The target is a DUF551 domain-containing protein from Novosphingobium sp. ES2-1.

Target sequence: MTTDWKPISTAPKNEAGEFLGPTILIYYQADGLPWPAYWGPSSDSRIDGAWMCADDDAGEFRTEDVTHWMPLPPAPTPQEARHD

Starting antibody Fv, whose residues are prefixed VH or VL and numbered sequentially along each chain: VH: EVQLQQSGPVLVKPGASVKISCKASGYTFLSYIMHWVRQSNGKSLEWIGRIIPQLSKTSYKHNFKDKASLTVDKSSSTAYMELHSLTSEDSAVYYCARRRFGYWGQGTTLTVSS VL: QAVVTQESALTTSPGETVTLTCRSSTGAVTDSRDANWVQEKPDHLFTGLIAGTRPVGPGVPARFSGSLIGDKAALTITGAQTEDEAIYFCALLYNNVWVFGGGTKLTVL

The predicted pose of the binder on its target:
Amino acid sequence: MTTDWKPISTAPKNEAGEFLGPTILIYYQADGLPWPAYWGPSSDSRIDGAWMCADDDAGEFRTEDVTHWMPLPPAPTPQEARHD
Amino acid sequence: EVQLQQSGPVLVKPGASVKISCKASGYTFLSYIMHWVRQSNGKSLEWIGRIIPQLSKTSYKHNFKDKASLTVDKSSSTAYMELHSLTSEDSAVYYCARRRFGYWGQGTTLTVSS
Amino acid sequence: QAVVTQESALTTSPGETVTLTCRSSTGAVTDSRDANWVQEKPDHLFTGLIAGTRPVGPGVPARFSGSLIGDKAALTITGAQTEDEAIYFCALLYNNVWVFGGGTKLTVL
Repeated sequence: MTTDWKPISTAPKNEAGEFLGPTILIYYQADGLPWPAYWGPSSDSRIDGAWMCADDDAGEFRTEDVTHWMPLPPAPTPQEARHD
Repeated sequence: EVQLQQSGPVLVKPGASVKISCKASGYTFLSYIMHWVRQSNGKSLEWIGRIIPQLSKTSYKHNFKDKASLTVDKSSSTAYMELHSLTSEDSAVYYCARRRFGYWGQGTTLTVSS
Repeated sequence: QAVVTQESALTTSPGETVTLTCRSSTGAVTDSRDANWVQEKPDHLFTGLIAGTRPVGPGVPARFSGSLIGDKAALTITGAQTEDEAIYFCALLYNNVWVFGGGTKLTVL
């Protein structure tokens, strides 16, 4: 039971009338990978928005393949080096 | 209310480094990209780079890669830009701006004068 | 070496519709989401307006809208007001690098 993945329908898209959303972690089923993403402008003018890659402002995810989300975890705290 | 409060004006000599701060309030700081932009006297705006605060992941316009270093302090909700090896060409007003330039700081005037 | 070009100045009157444009030196602007619009008022008061075609937040008056017109990005002010007198910048996205235009000074008389 992996906890913390929620249906994408519950994801935060905007705050109080803002269009652009906060960065979250999405699950993209087309490649089976989690991605940092935010709700932003879509290349399809017929829809109000799309999930955008937070690392690439032009990177739009296909809506049907974004299925789940969770809060974006922080970067790991730097640790003393462990040599392998 | 989203607010971005920047540190005050700075006067330095060529060759110096400075660190400009941008304290965020009214939103979840770590959840939004922060951009840095400058406006030289009477000129267009220049995009310097951005940081994804939660990841501390940066990207820079190529001509600023050796000029600017972007960081955040998560505990104080503050973004920083350090500028290195300053010349008079770096004199400008510097701004922080949140994701897609939706909200801007008030600007920090940097004067580099011998 | 992308250059973003805007009208240097435009004049309008209260109640009129005015359109500001944003041209790329590299070719047509074909994706509205590559464009952002920002307003500068005296003394260096910068406010975001539009990301793509949509307002960036709740403080953006409904009279502001973004679109593509021909091969350019455009900002339209429908029913201009005296407080809209300002400098308007567009920014275009090129492979994750933003490039700002020179700004359009809008005078409302």

Every structure and binding verdict here comes from computation rather than experiment.

Q: VL Asn96, in CDR-L3, rests against target Asp56 and hydrogen-bonds to the backbone of Asp57. How should we tag VL Asn96→Lys for predicted binding: better, worse or tie?

A: Better, and it becomes the baseline, the design we build on. The lysine gives up that hydrogen bond, stays against Asp56 and forms a salt bridge with Asp55. A positive charge probably suits this run of target aspartates.

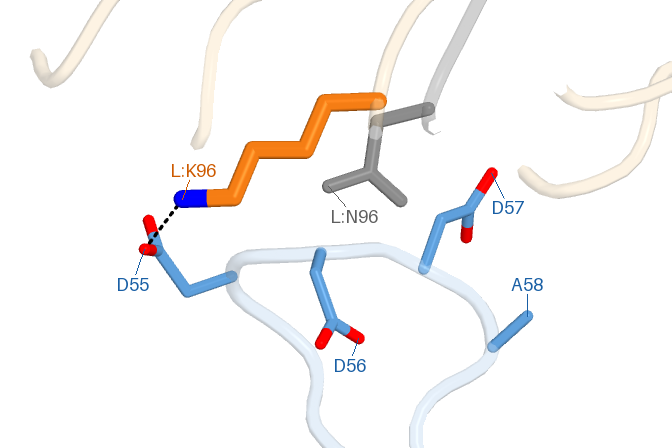
VL Asn96→Lys, with the old side chain gray, the new one orange and target Asp55 through Ala58 blue. Throughout, dashed lines are the polar contacts of just the one model drawn; the text follows the consensus of the predictions, so the two can differ.

Q: VH Ser31 touches target Pro22 and Thr23, VH Arg99 meets Gly21, Thr23 and Tyr38, VH Arg100 meets Leu20 and Tyr38, and VL Ala51 grazes Pro41. If we can afford only improvements, does VH Ser31→Asn/VH Arg99→Gln/VH Arg100→Trp/VL Ala51→Val qualify?

A: It doesn't; predicted binding falls sharply. The complex cannot be modelled reliably, and no single replacement can be blamed.

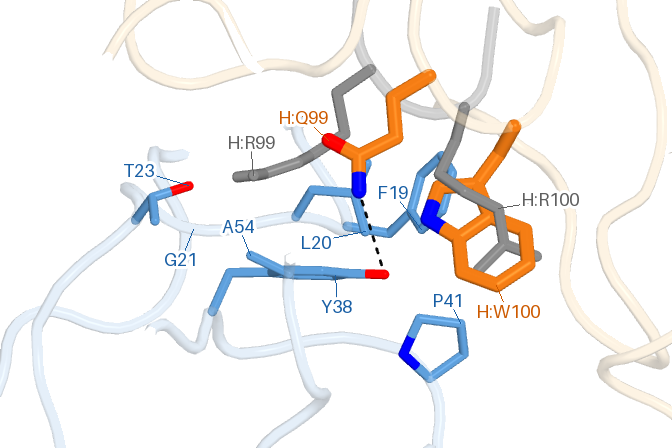
VH Arg99→Gln/VH Arg100→Trp near target Leu20, Gly21, Thr23 and Tyr38.

Q: VL Arg54, in CDR-L2, lies against target Phe19 and hydrogen-bonds to the backbone of Asp48. Is VL Arg54→Asp expected to enhance or reduce affinity?

A: It is expected to reduce it greatly. No dependable binding arrangement emerges, so repulsion between the new carboxylate and target Asp48 is only a plausible guess.

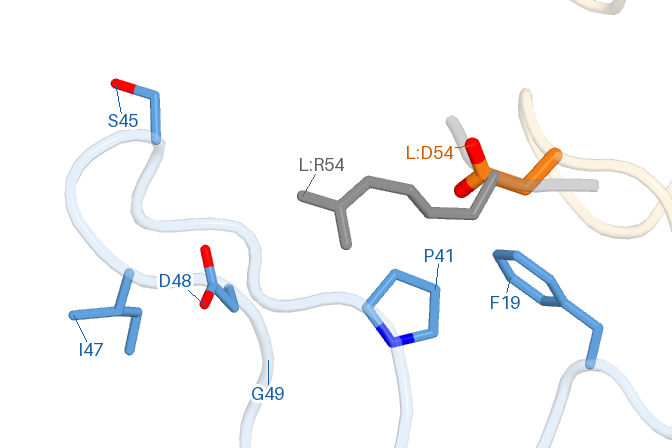
VL Arg54→Asp with target Phe19, Pro41 and Asp48.

Q: VH Arg100, in CDR-H3, contacts target Leu20 and hydrogen-bonds to Tyr38. How does binding shift, if at all, with VH Arg100→Leu?

A: The prediction shifts steeply downward, and the binder's placement becomes uncertain. A leucine side chain offers neither charge nor hydrogen bonds, which this version of the loop may depend on.

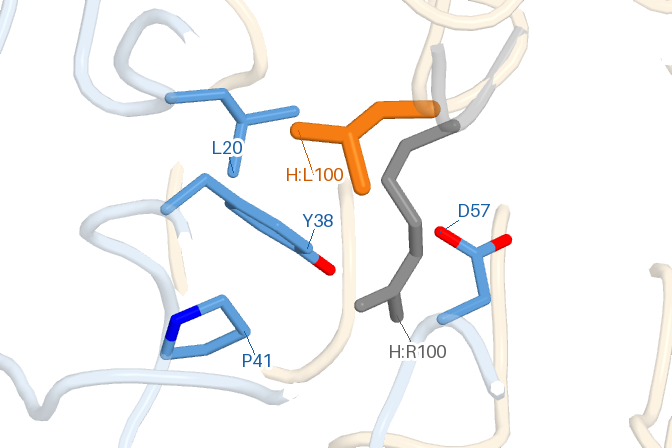
VH Arg100→Leu, overlaid on the earlier design's pose, beside target Leu20, Tyr38, Pro41 and Asp57.

Q: VH Lys57, in CDR-H2, forms a salt bridge with target Asp55, while VL Asp34, in CDR-L1, only brushes Ala58. Does VH Lys57→Ser/VL Asp34→Tyr hurt or help?

A: It helps predicted binding, and both replacements join the baseline. The serine has no lasting contact, but the tyrosine spreads over target Met52, Ala58, Gly59 and Glu60, hydrogen-bonding to the Glu60 backbone. VH Ile33 and VH His35 also pick up target Asp57. An aromatic ring may suit this surface better than an acid, though the round cannot separate the two replacements.

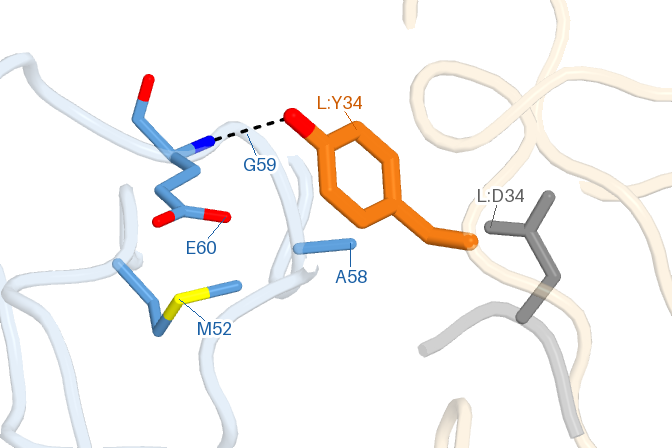
VL Asp34→Tyr with target Met52, Ala58, Gly59 and Glu60.

Q: VH Arg99, in CDR-H3, now touches target Leu20 and Tyr38, hydrogen-bonds to Thr23 and the Gly21 backbone, and pairs with Asp57. Is VH Arg99→Tyr an upgrade over the baseline?

A: No, it is a large predicted downgrade, with no trustworthy structure to inspect. A rigid ring may not fit where a slender, flexible side chain does.

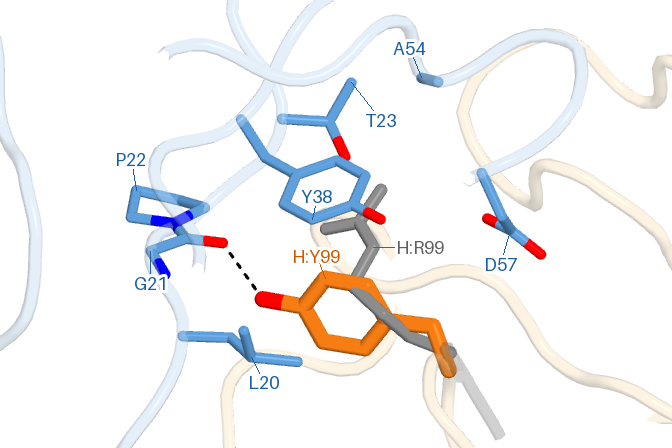
VH Arg99→Tyr among target Leu20, Gly21, Thr23, Tyr38 and Asp57.

Q: VH Ile52, in CDR-H2, lightly touches target Pro36, Ala54, Asp55 and Leu72. Is VH Ile52→Leu better, worse or a tie?

A: Far worse, by prediction. The leucine meets target Thr23, while VH Gln54 loses its backbone hydrogen bond with Ala75 and packing around Asp55 and Asp57 loosens. Merely moving a side chain's branch point seems to unsettle its neighbours.

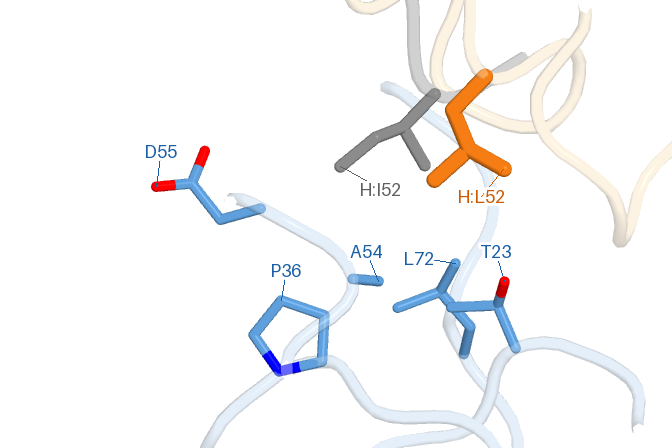
VH Ile52→Leu with target Thr23, Pro36, Ala54, Asp55 and Leu72.

Q: In the current baseline, VH Arg100 touches target Leu20, Tyr38 and Asp57, hydrogen-bonding to Tyr38 and, through its own backbone, to Asp57. With a budget for improvements only, does VH Arg100→Leu qualify here?

A: It doesn't; predicted binding drops a long way. The leucine settles against target Pro41 instead, and VH His35 and VH Arg50 lose packing against Asp57 and Asp55. The new nonpolar contact apparently cannot repay those losses in this setting.

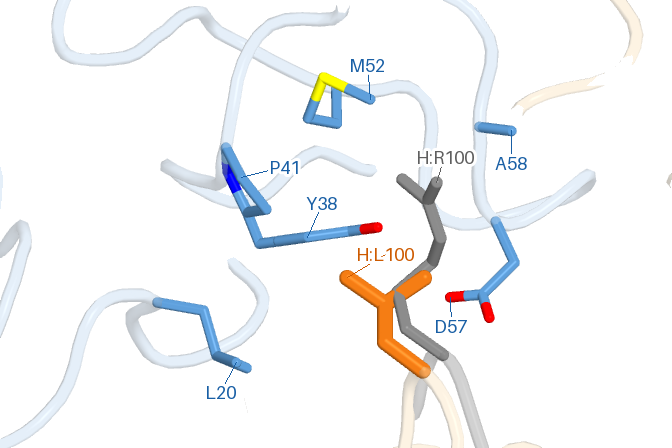
VH Arg100→Leu with target Leu20, Tyr38, Pro41 and Asp57.

Q: VL Arg54 at this stage simply leans on target Pro41. Should we expect VL Arg54→His to enhance or reduce affinity?

A: Expect a large reduction. The histidine touches target Phe19, Pro41 and Asp48 and hydrogen-bonds to the Asp48 backbone, yet VH Arg100 loses Tyr38 and VH Arg50 loses packing against Asp55. The cost may lie in those more distant changes.

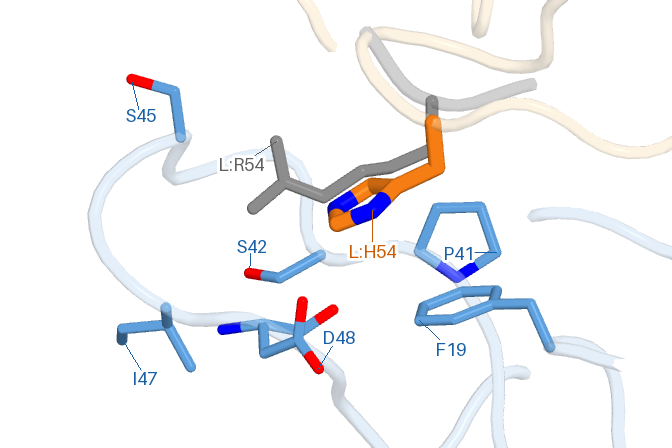
VL Arg54→His beside target Phe19, Pro41 and Asp48.

Q: VH Ser56, in CDR-H2, has no consistent contact with the target. Which way, if any, does binding shift with VH Ser56→Glu?

A: It shifts upward in the prediction, and the replacement is kept. The glutamate rests against target Ala75. No salt bridge appears, so its longer reach may be what matters.

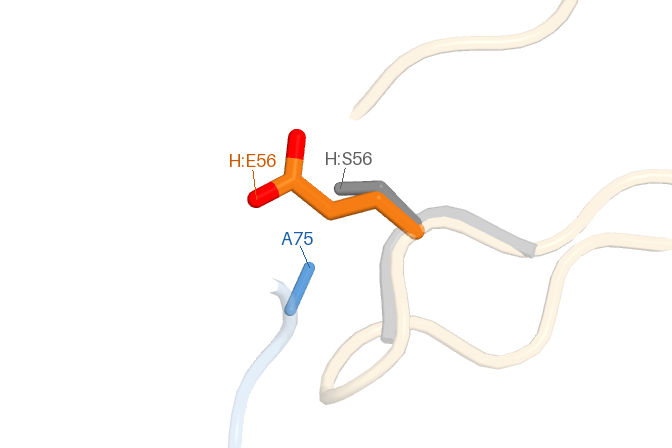
VH Ser56→Glu beside target Ala75.

Q: VH Ser31 holds target Pro22 and Thr23. VH Arg99 and VH Arg100 both engage Leu20, Tyr38 and Asp57, the former also bonding to Gly21 and Thr23, and VL Val56 skims Phe19 and Leu20. Does VH Ser31→Asp/VH Arg99→Gln/VH Arg100→Leu/VL Val56→Ile hurt or help?

A: It is predicted to help, and all four enter the baseline. VH Asp31 keeps the serine's contacts, VH Gln99 and VH Leu100 lie against Leu20 and Tyr38, the leucine also reaches Pro41, and VL Ile56 meets Phe19. CDR-H3 thus trades polar bonds for packing. Since the same leucine fares badly alone, its value probably depends on its companions, though we cannot say which.

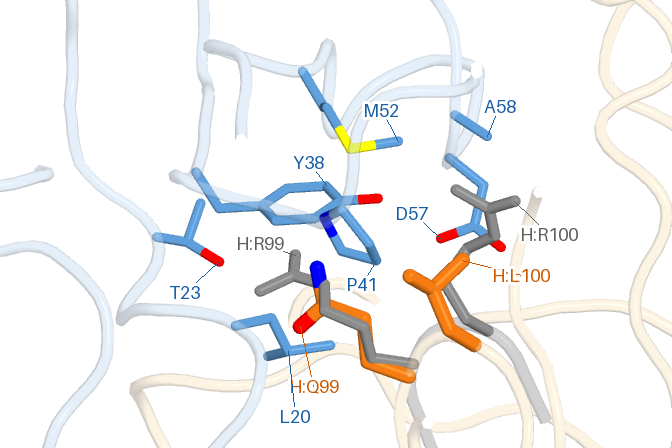
VH Arg99→Gln/VH Arg100→Leu with target Leu20, Thr23, Tyr38, Pro41 and Asp57.

Q: VH Ile52 now contacts target Ala54, VH Leu55 contacts Pro36 and Leu72, and framework residue VL Ala51 grazes Pro41. VL Arg54 lies along Pro41 and Ser45, bonding to the Ser45 and Ile47 backbones. Is VH Ile52→Leu/VH Leu55→Phe/VL Ala51→Val/VL Arg54→Lys an upgrade?

A: No, it is computed to be a severe downgrade. The phenylalanine meets Leu72 and Pro73, the valine meets Phe19 and Pro41, and the lysine bonds to the backbone at Ser42, Asp44 and Ile47, but the leucine only brushes Thr23. That leucine is a suspect, given its earlier showing alone, although the others may contribute.

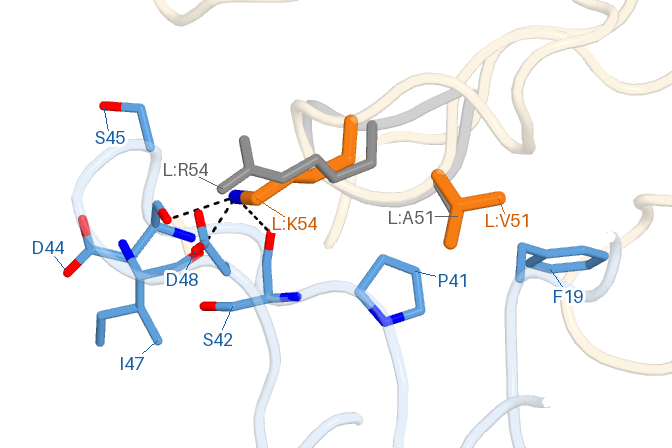
VL Ala51→Val/VL Arg54→Lys with target Phe19, Pro41, Ser42, Asp44 and Ile47.

Q: VL Tyr34 touches target Pro41, Ser43, Met52 and Ala58 and hydrogen-bonds to the Pro41 backbone, while VL Arg54 bonds to the backbone at Ser45 and Ile47. Which tag fits VL Tyr34→Phe/VL Arg54→Phe: better, worse or tie?

A: Worse, as modelled. VL Phe34 makes no stable contact, and VL Phe54 keeps only Pro41. Neither side chain can donate a hydrogen bond, which is a likely reason, but their shares are unknown.

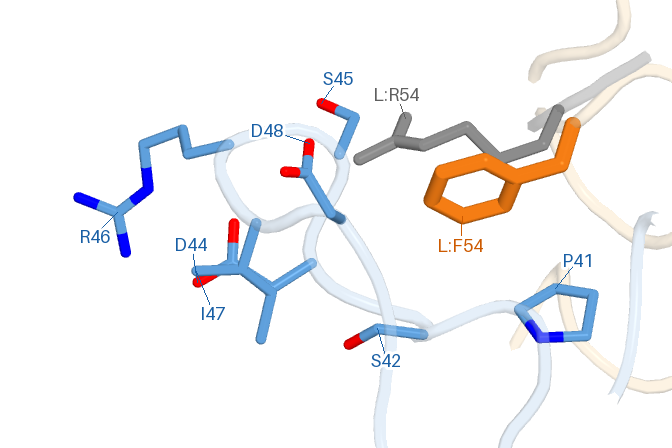
VL Arg54→Phe near target Pro41, Ser45 and Ile47.

Q: VL Arg54 still lies along target Pro41 and Ser45, with its bonds to the Ser45 and Ile47 backbones. If only gains earn a place, does VL Arg54→His qualify on this baseline?

A: It doesn't; predicted binding is about flat, so arginine stays. The histidine touches Pro41 and Ser42 and bonds to the Ser42 and Ile47 backbones, apparently a fair exchange. A replacement that is costly on one baseline can be neutral on another.

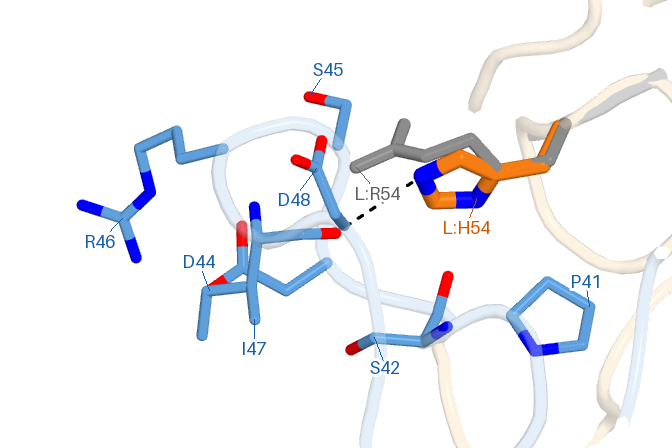
VL Arg54→His with target Pro41, Ser42, Ser45 and Ile47.

Q: VH Asp31, in CDR-H1, rests on target Pro22 and uses its backbone to hydrogen-bond with Thr23. VL Gly57, in CDR-L2, just reaches Phe19. Is VH Asp31→Thr/VL Gly57→Ala expected to be affinity-enhancing or affinity-reducing?

A: Expected to be reducing. Both positions keep their contacts, and elsewhere there are gains as well as a loss, so the contacts do not explain this result.

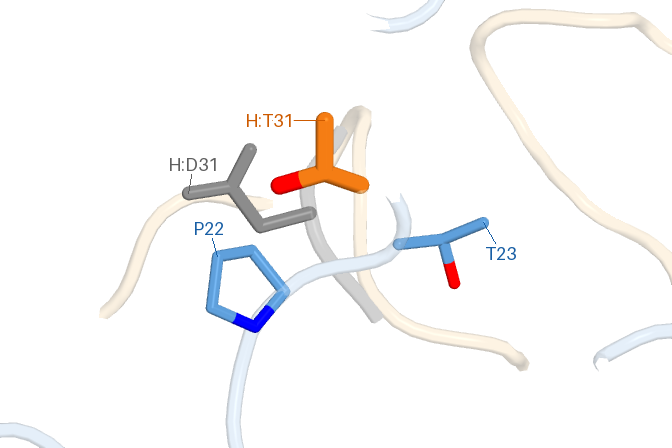
VH Asp31→Thr beside target Pro22 and Thr23.

Q: VH Arg98, in CDR-H3, forms a salt bridge with target Glu18. Can you tell how binding shifts, if at all, with VH Arg98→Val?

A: It is predicted to shift far downward. Valine finds no steady partner, VH Gln99 loses Tyr38 and VH Leu100 loses Leu20, despite some new contacts elsewhere. The salt bridge probably helps position the whole loop.

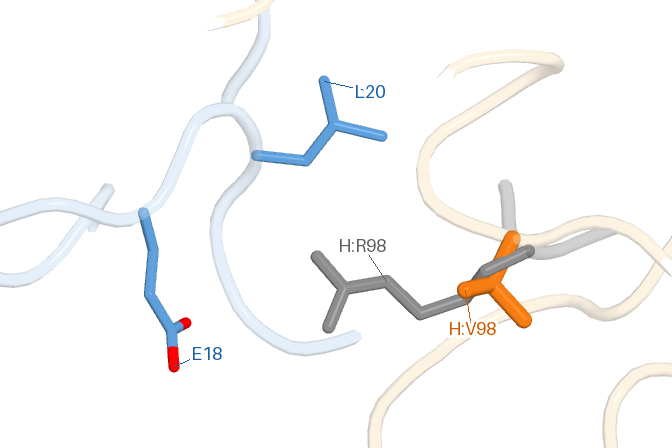
VH Arg98→Val with target Glu18 and Leu20.

Q: VL Asp31, in CDR-L1, sits against target Ser43. Does VL Asp31→Met hurt or help?

A: It hurts predicted binding. Methionine keeps no regular contact, VL Arg54 lets go of Ser45, and VL Trp98 loses its hydrogen bond to Asp57. A short polar side chain seems better matched to this polar target loop.

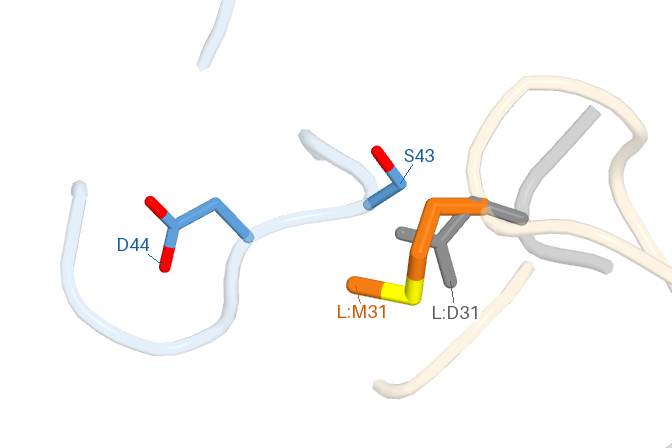
VL Asp31→Met beside target Ser43 and Asp44.

The best design overall, predicted to bind far better than the start, is this: VH: EVQLQQSGPVLVKPGASVKISCKASGYTFLDYIMHWVRQSNGKSLEWIGRIIPQLESTSYKHNFKDKASLTVDKSSSTAYMELHSLTSEDSAVYYCARQLFGYWGQGTTLTVSS VL: QAVVTQESALTTSPGETVTLTCRSSTGAVTDSRYANWVQEKPDHLFTGLIAGTRPIGPGVPARFSGSLIGDKAALTITGAQTEDEAIYFCALLYNKVWVFGGGTKLTVL

It carries Ser31→Asp/Ser56→Glu/Lys57→Ser/Arg99→Gln/Arg100→Leu in VH and Asp34→Tyr/Val56→Ile/Asn96→Lys in VL.

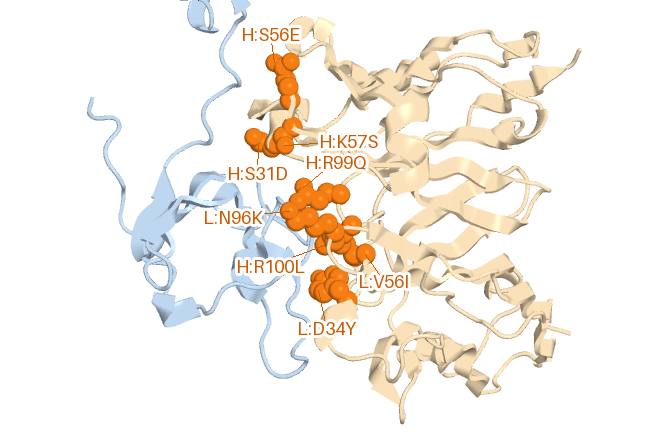
The final complex, with the target pale blue, the binder pale orange and the side chains that differ from the start as orange spheres.

So what does this target want from a binder? The predictions favor well-placed positive charges: VH Arg98 against target Glu18, and VH Arg50 and VL Lys96 against Asp55. Over target Phe19, Leu20, Tyr38 and Pro41, they favor uncharged packing from VH Gln99, VH Leu100 and VL Ile56, introduced together with VH Asp31, whose backbone holds Thr23.

Along the target stretch from Pro41 to Ile47, they favor side chains that can hydrogen-bond to backbone, such as VL Tyr34 and VL Arg54, with the short, polar VL Asp31 alongside. VH Gln54, VH Leu55 and the long VH Glu56 cover target Leu72 through Ala75, while the beta-branched VH Ile52 sits on Ala54.

The predictions argue against leucine at VH 52, an acid at VL 54, methionine at VL 31 and loss of the Glu18 salt bridge. Designs with a bulky aromatic at VH 99 or VH 100 also fare poorly, as do those tried with just one of those two arginines replaced.